# Designing a minibinder for a Bacillota anti-sigma factor antagonist

Target sequence: MEVALTQKESCLIAALNGELDVATVPWARAQLEAALTPGIKGLVLDVSRVTFMDSSGLGFLLGRYRWFMERGGAVAVAGARSQVKRVLELSGLAKIMPVTATVKEALERVGREK

Starting binder, 73 residues: MLTKEERDKIAVEILRKVNKLVKKAKKKGLDMDKVQKIAFKVGRYAYYALDGYEEDLKKADKYLKELERVVNG

Modelled complex:
């Protein structure tokens, strides 16, 4: 699992690469926490290169959502494909936070939720 | 009241049990959409607990027991 972090204005963009599961989520969570500063109000989780996701991966996404929402922030998920897209559909995650085709769309959605 | 370390240890153990139960369900040929929906709830509340929401450990355990019943029953 690799995590690439960039920031655009007050939004952190986390590009996840590999498998997002019980073995890898602790690493991904730690990388996000280390990059958070008081000025960050939004999070885009780019899952376009995530090849597999289990219940731990879903819990990670929802945990980030709850963490940001309780602090007045917003979270969006971008680029879900194949197995990941099916898991997000089955979970109903789109009812909770924006699920978009692109990072650009996700950034727009997060920016409006401020 | 649990310490952070005790809470985290319990939450991680719950997540490991979920993975074992999902594998068992697949091997048994159970309805994996039904199984995964319950597993998702366990994962949700276990990770909430890891973020400090200690009360959600009880919800994680509740859904873990539901998953055990579906898979083992």
């Amino acid at each position: 699992m690799e995590v690439a972090l960039t920031q655009k204005e007050s939004c952190l963009i986390a590009a996840l690469n590999g498998e997002l599961d019980v073995a890898t989520v602790p690493w991904a969570r730690a990388q996000l926490e280390a990059a958070l500063t008081p000025g960050i109000k939004g999070l885009v989780l780019d899952v376009s290169r995530v090849t597999f996701m289990d219940s731990s991966g879903l819990g990670f996404l929802l945990g980030r959502y709850r963490w940001f929402m309780e602090r007045g922030g917003a979270v969006a998920v971008a680029g879900a494909r194949s197995q990941v897209k099916r898991v997000l559909e089955l979970s109903g995650l789109a009812k909770i936070m924006p699920v978009t085709a692109t990072v650009k769309e996700a950034l727009e959605r997060v920016g409006r939720e401020k | 009241m649990l310490t952070k370390e005790e809470r985290d240890k319990i939450a991680v153990e719950i997540l490991r049990k979920v993975n074992k139960l999902v594998k068992k369900a697949k091997k048994k040929g159970l309805d994996m959409d039904k199984v995964q929906k319950i597993a998702f709830k366990v994962g949700r509340y276990a990770y909430y607990a890891l973020d400090g929401y200690e009360e959600d450990l009880k919800k994680a355990d509740k859904y873990l027991k539901e998953l055990e019943r579906v898979v083992n029953g």

Every structure and outcome here is a model's prediction, not an experimental result.

## Binder helices 1 and 2

Q: What is the net effect on predicted binding of changing the starting binder from F to W at position 40?

A: A net loss. F40, in helix 2, rests against target L58 and S91, while the W40 mutant has no reliable modelled placement. The larger ring may fit this spot poorly.

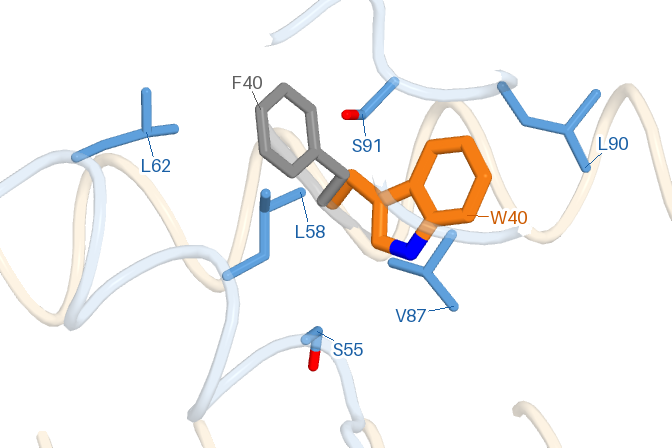
F to W at position 40 near target L58, L90 and S91, with the old side chain gray, the new one orange and target residues blue. Throughout, dashed lines are the polar contacts of just the one model drawn; a bond that most other predictions lack is treated as absent in the text.

Q: What does A to Y at position 11 do to predicted binding?

A: It greatly enhances it, and this mutant becomes the current lead. A11, in helix 1, makes no consistent contact. Y11 reaches target V25 and S56, hydrogen bonding to S56, including its backbone. Binder L15 also settles against target V22, S55 and S56, although binder Y47 leaves S56. Tyrosine probably suits the site by pairing a long nonpolar surface with a polar tip.

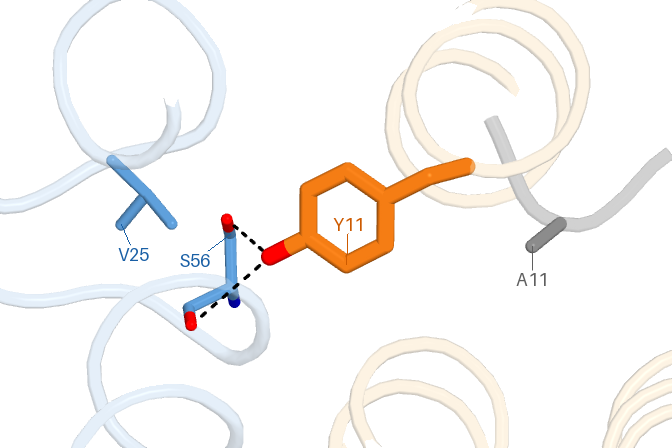
A to Y at position 11, with target V25 and S56.

Q: Do F to L at position 40 and Y to W at position 47 undermine the current lead?

A: Yes, predicted binding falls sharply. In the current lead, F40 touches target S55, L58, V87, L90 and S91. Y47, also in helix 2, lies against target V25, G59, F60 and G63 and hydrogen bonds to R29. The mutant cannot be placed with confidence, and either mutation could be responsible.

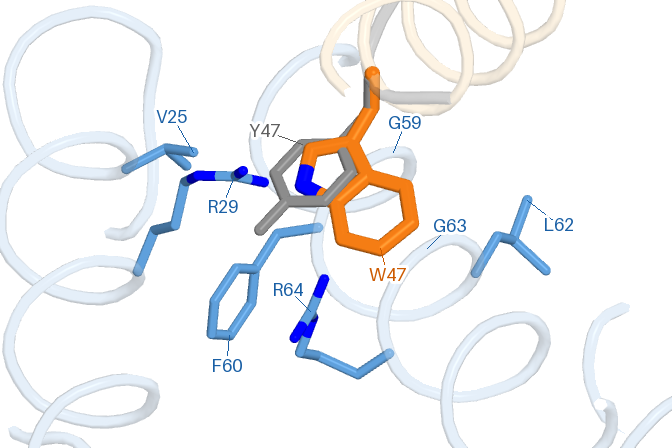
Y to W at position 47, overlaid on the earlier design's pose, with target V25, R29, G59 and F60.

Q: What is the net effect of N to R at position 19 with L to G at position 50?

A: A large predicted loss. In helix 1, N19 hydrogen bonds to target D54, whereas R19 leans on V22. In helix 2, G50 keeps the backbone hydrogen bond to target R29 but lacks leucine's side-chain contact. Binder D8 gains a salt bridge to R29, yet Y11 loses its packing against V25 and S56 and its bond to the S56 backbone. That loosening may contribute, though neither mutation is isolated.

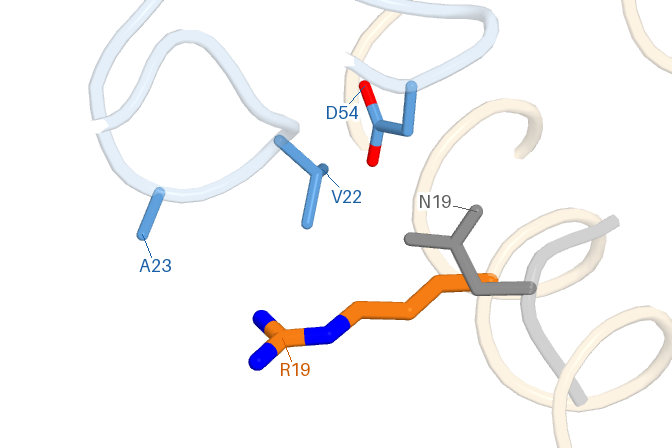
N to R at position 19, with target V22 and D54.

Q: What does Y to F at position 48 do to predicted binding?

A: It impairs it. Y48, in helix 2, sits against target G63 and R66. F48 lacks only the hydroxyl, keeps both contacts and adds L62, so the contacts do not explain the decline.

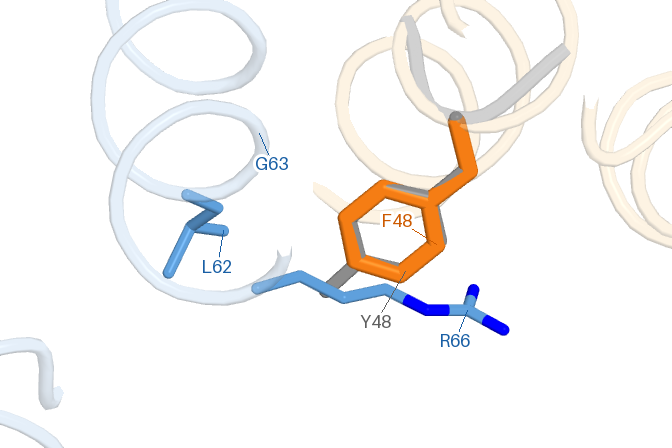
Y to F at position 48, with target L62, G63 and R66.

Q: Do Y to E at position 11, R to S at position 44 and L to V at position 50 undermine the current lead?

A: Yes, the predicted loss is large, and the model finds no trustworthy complex. The mutations remove the ring that meets target V25 and S56, and shorten the helix 2 side chains that reach target L62 (R44) and R29 (L50). Losing Y11 is a plausible cause, given its earlier benefit, but the others may share the blame.

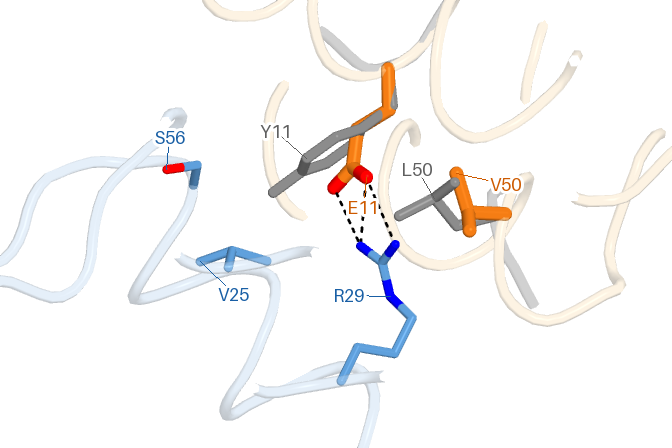
Y to E at position 11 and L to V at position 50, with target V25, R29 and S56.

## Around target R29 and V22

Q: What is the net effect of D to E at position 8, Y to E at position 47 and Y to F at position 48?

A: A net gain in predicted binding, so all three pass into the current lead. E47 trades tyrosine's contact with target V25 for salt bridges to R29 and R64, while still lying against G59, F60 and G63. F48 again adds target L62, and E8, in helix 1, grazes R29 where D8 had no stable contact. Binder Y11 loses its packing against target S56. Binder D51 gives up its bridge to R29 but escapes the like charge of target E33.

Since F48 alone fared worse, placing an acid between two arginines is an appealing explanation, though no mutant tests E47 by itself.

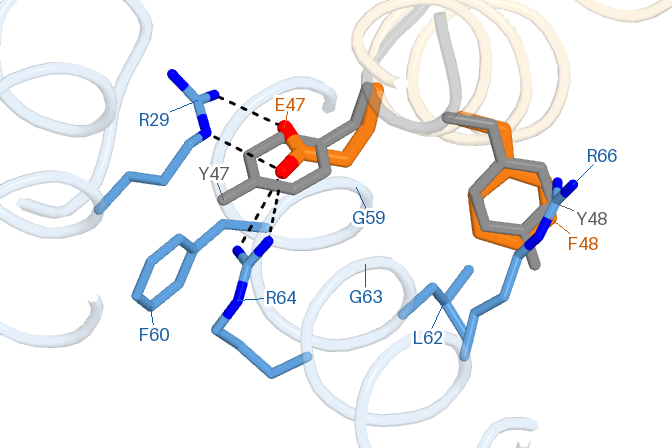
Y to E at position 47 and Y to F at position 48, with target R29, L62, R64 and R66.

Q: What do E to Y at position 8 and V to D at position 18 do to predicted binding?

A: They leave it about unchanged, and neither is kept. Y8 meets target P26 instead of grazing R29. D18, in helix 1, turns a faint contact with target S55 into a hydrogen bond. Other contacts appear, including a hydrogen bond from binder Y11 to R29, but binder L15 leaves target S55 and binder R16 leaves V22. Gains and losses may cancel.

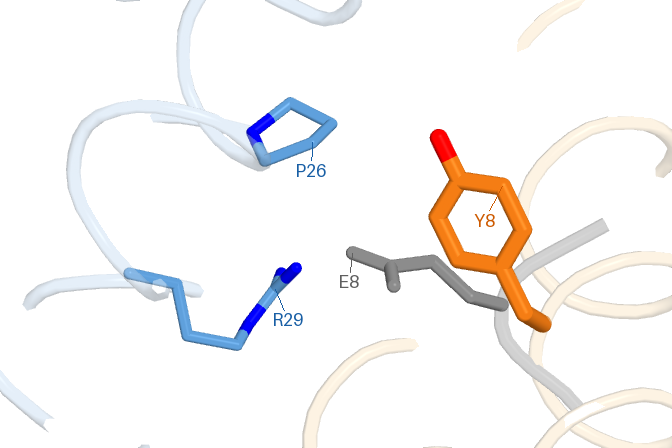
E to Y at position 8, with target P26 and R29.

Q: Do E to A at position 8, N to E at position 19 and Y to F at position 53 undermine the current lead?

A: Yes, binding is predicted to weaken. E19 replaces the hydrogen bond to target D54 with a nearby like charge, a likely but unisolated penalty. A8 loses the light touch on target R29, and binder K4 loses its salt bridge to target E33. In the loop, F53 skims target R66 just as Y53 does.

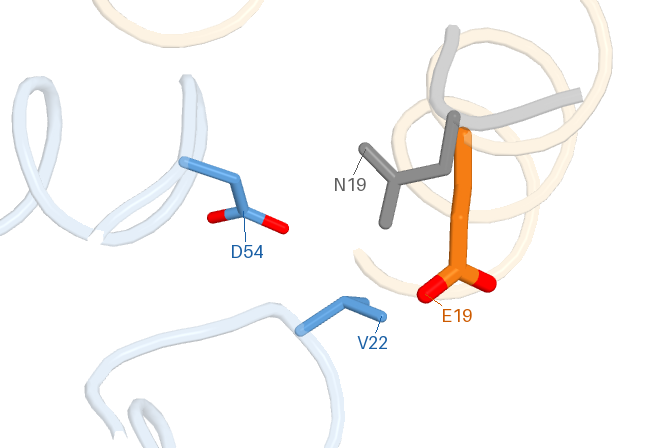
N to E at position 19, with target V22 and D54.

Q: What is the net effect of V to L at position 12 with R to K at position 44?

A: Essentially none is predicted, so the current lead stays. Both swaps conserve chemistry and contacts: L12, in helix 1, still only brushes target V22 and P26, and K44 still lies along L62. The nonpolar stem shared by arginine and lysine may be what serves there.

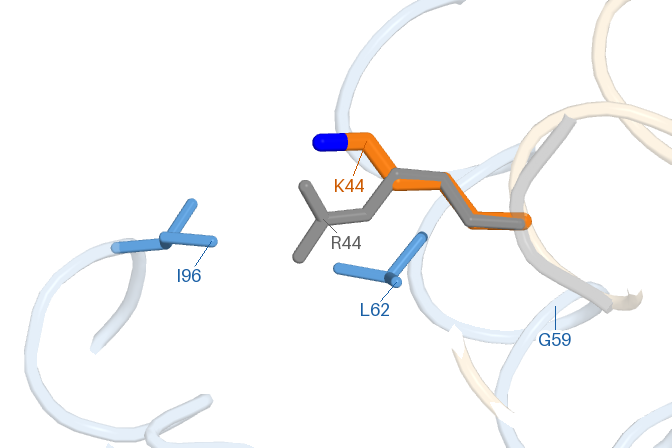
R to K at position 44, with target G59, L62 and I96.

Q: What do L to M at position 15 and L to W at position 50 do to predicted binding?

A: They enhance it, and both join the current lead. M15, in helix 1, keeps leucine's contacts with target V22, S55 and S56. W50 extends from target R29 to P26, and broad rings often stack well on arginine and proline. Binder D51 regains its bridge to R29, along with its closeness to target E33.

The gain comes despite binder K4 nearing the like-charged R29, and despite lost hydrogen bonds from binder N19 to target D54 and from binder A39 to S55. The wider reach of W50 may help, but the credit belongs to the pair.

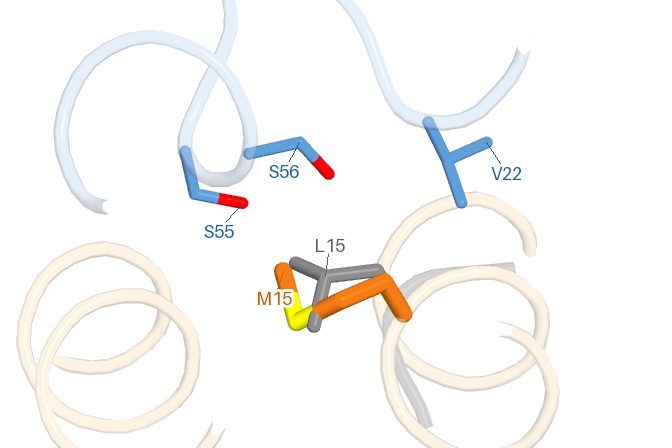
L to M at position 15, with target V22, S55 and S56.

## Binder position 40 and its surroundings

Q: Do E to I at position 8 and A to Y at position 39 undermine the current lead?

A: Yes, severely: the prediction yields no dependable binding arrangement. E8 only skirts target P26, and A39, in helix 2, just reaches S55. Position 8 has accepted tyrosine in an earlier mutant, so crowding by Y39 seems the likelier problem, though this is untested.

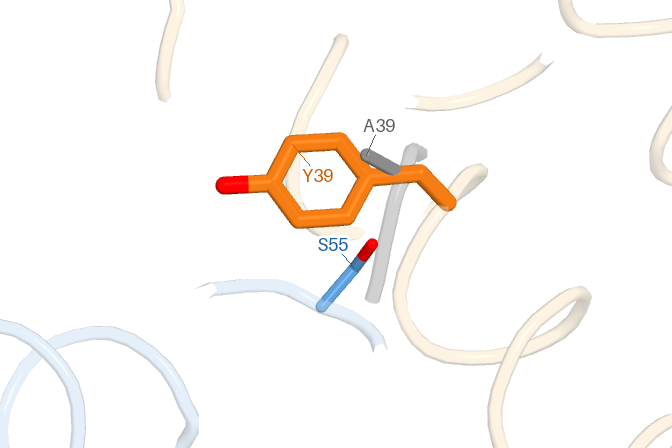
A to Y at position 39, with target S55.

Q: What is the net effect of F to W at position 40, F to W at position 48 and D to N at position 56?

A: A large loss in predicted binding. Although bigger, W40 loses target V87, and W48 loses L62 and G63, keeping only R66. In helix 3, neutral N56 reduces a salt bridge with target R66 to a glancing contact. Binder W50 gains target V25, but binder D33 and R44 come away from L90 and L62. The damage is spread too widely to assign to one mutation.

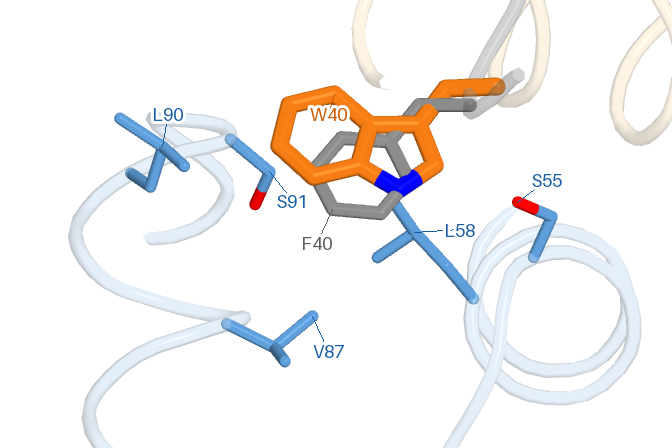
F to W at position 40, with target S55, L58, V87, L90 and S91.

Q: What does F to I at position 40 do to predicted binding?

A: It impairs it. I40 keeps target L58, L90 and S91 but loses S55 and V87, even as binder Q36 picks up L90. A short, branched side chain apparently cannot span the patch as the flat ring does.

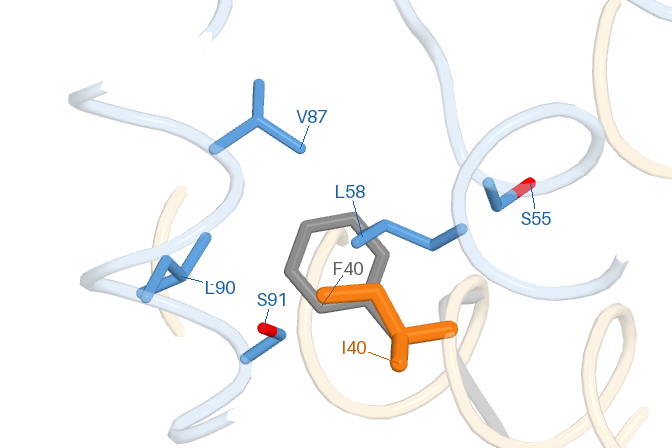
F to I at position 40, with target S55, L58, V87, L90 and S91.

Q: Do R to H at position 16, V to L at position 18 and F to L at position 40 undermine the current lead?

A: Yes, predicted binding drops steeply, and the mutant's placement is uncertain. In helix 1 of the current lead, R16 rests on target V22 and V18 lightly meets S55. Both are altered along with the ring at position 40, so this mutant cannot separate their effects.

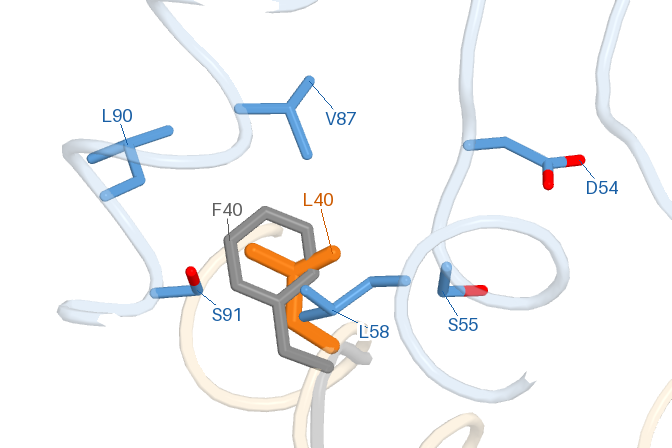
F to L at position 40, with target D54, S55, L58, V87 and L90.

Q: What is the net effect of F to L at position 40 alone?

A: A net loss in predicted binding. L40 retains target S55, L58, L90 and S91 but misses V87. The decline is milder than in the previous mutant, suggesting that the helix 1 mutations add harm there. Tryptophan and isoleucine also miss V87, so shape probably matters here as well as hydrophobicity.

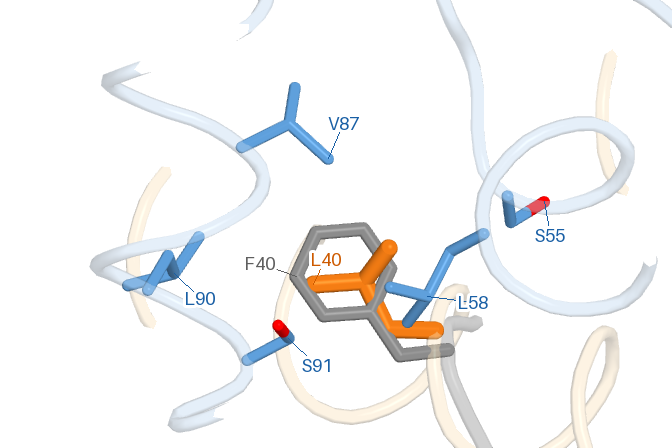
F to L at position 40, with target S55, L58, V87, L90 and S91.

## The whole interface

The best design overall carries E8, Y11, M15, E47, F48 and W50. It is predicted to bind far better than the starting binder, with a confidently modelled interface.

Final sequence: MLTKEEREKIYVEIMRKVNKLVKKAKKKGLDMDKVQKIAFKVGRYAEFAWDGYEEDLKKADKYLKELERVVNG

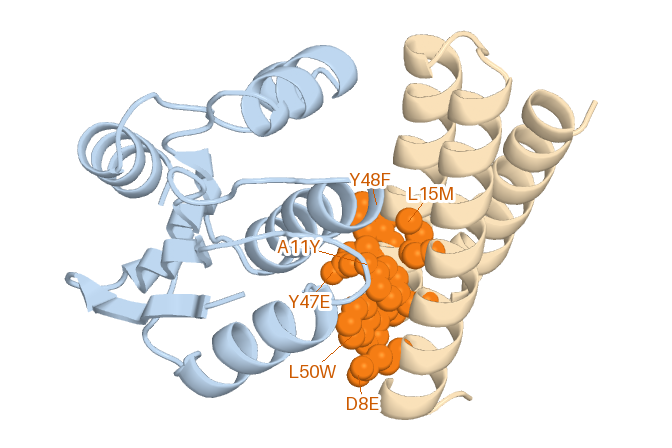
The final complex, with the target pale blue, the binder pale orange and side chains that differ from the start as orange spheres.

On the binder, the predictions favor phenylalanine at position 40, against target L58, V87 and L90, and tyrosine at position 11, packing against V25 and hydrogen bonding to S56. These have the clearest support, from single mutations.

With evidence only from combined mutants, they also favor acids facing the target's arginines: E47, alongside the unchanged D51, at R29 and R64, and D56 at R66. The leading design adds a broad ring at position 50 over target P26 and R29, a flexible nonpolar side chain at position 15 by V22, and a long stem at position 44 along L62. F48 is carried forward but has no demonstrated benefit of its own.

The predictions argue against tryptophan, leucine or isoleucine at position 40. More tentatively, they discourage bulk at position 39, tryptophan at 47 or 48, smaller side chains at 11 or 50, and an acid at 19 beside target D54.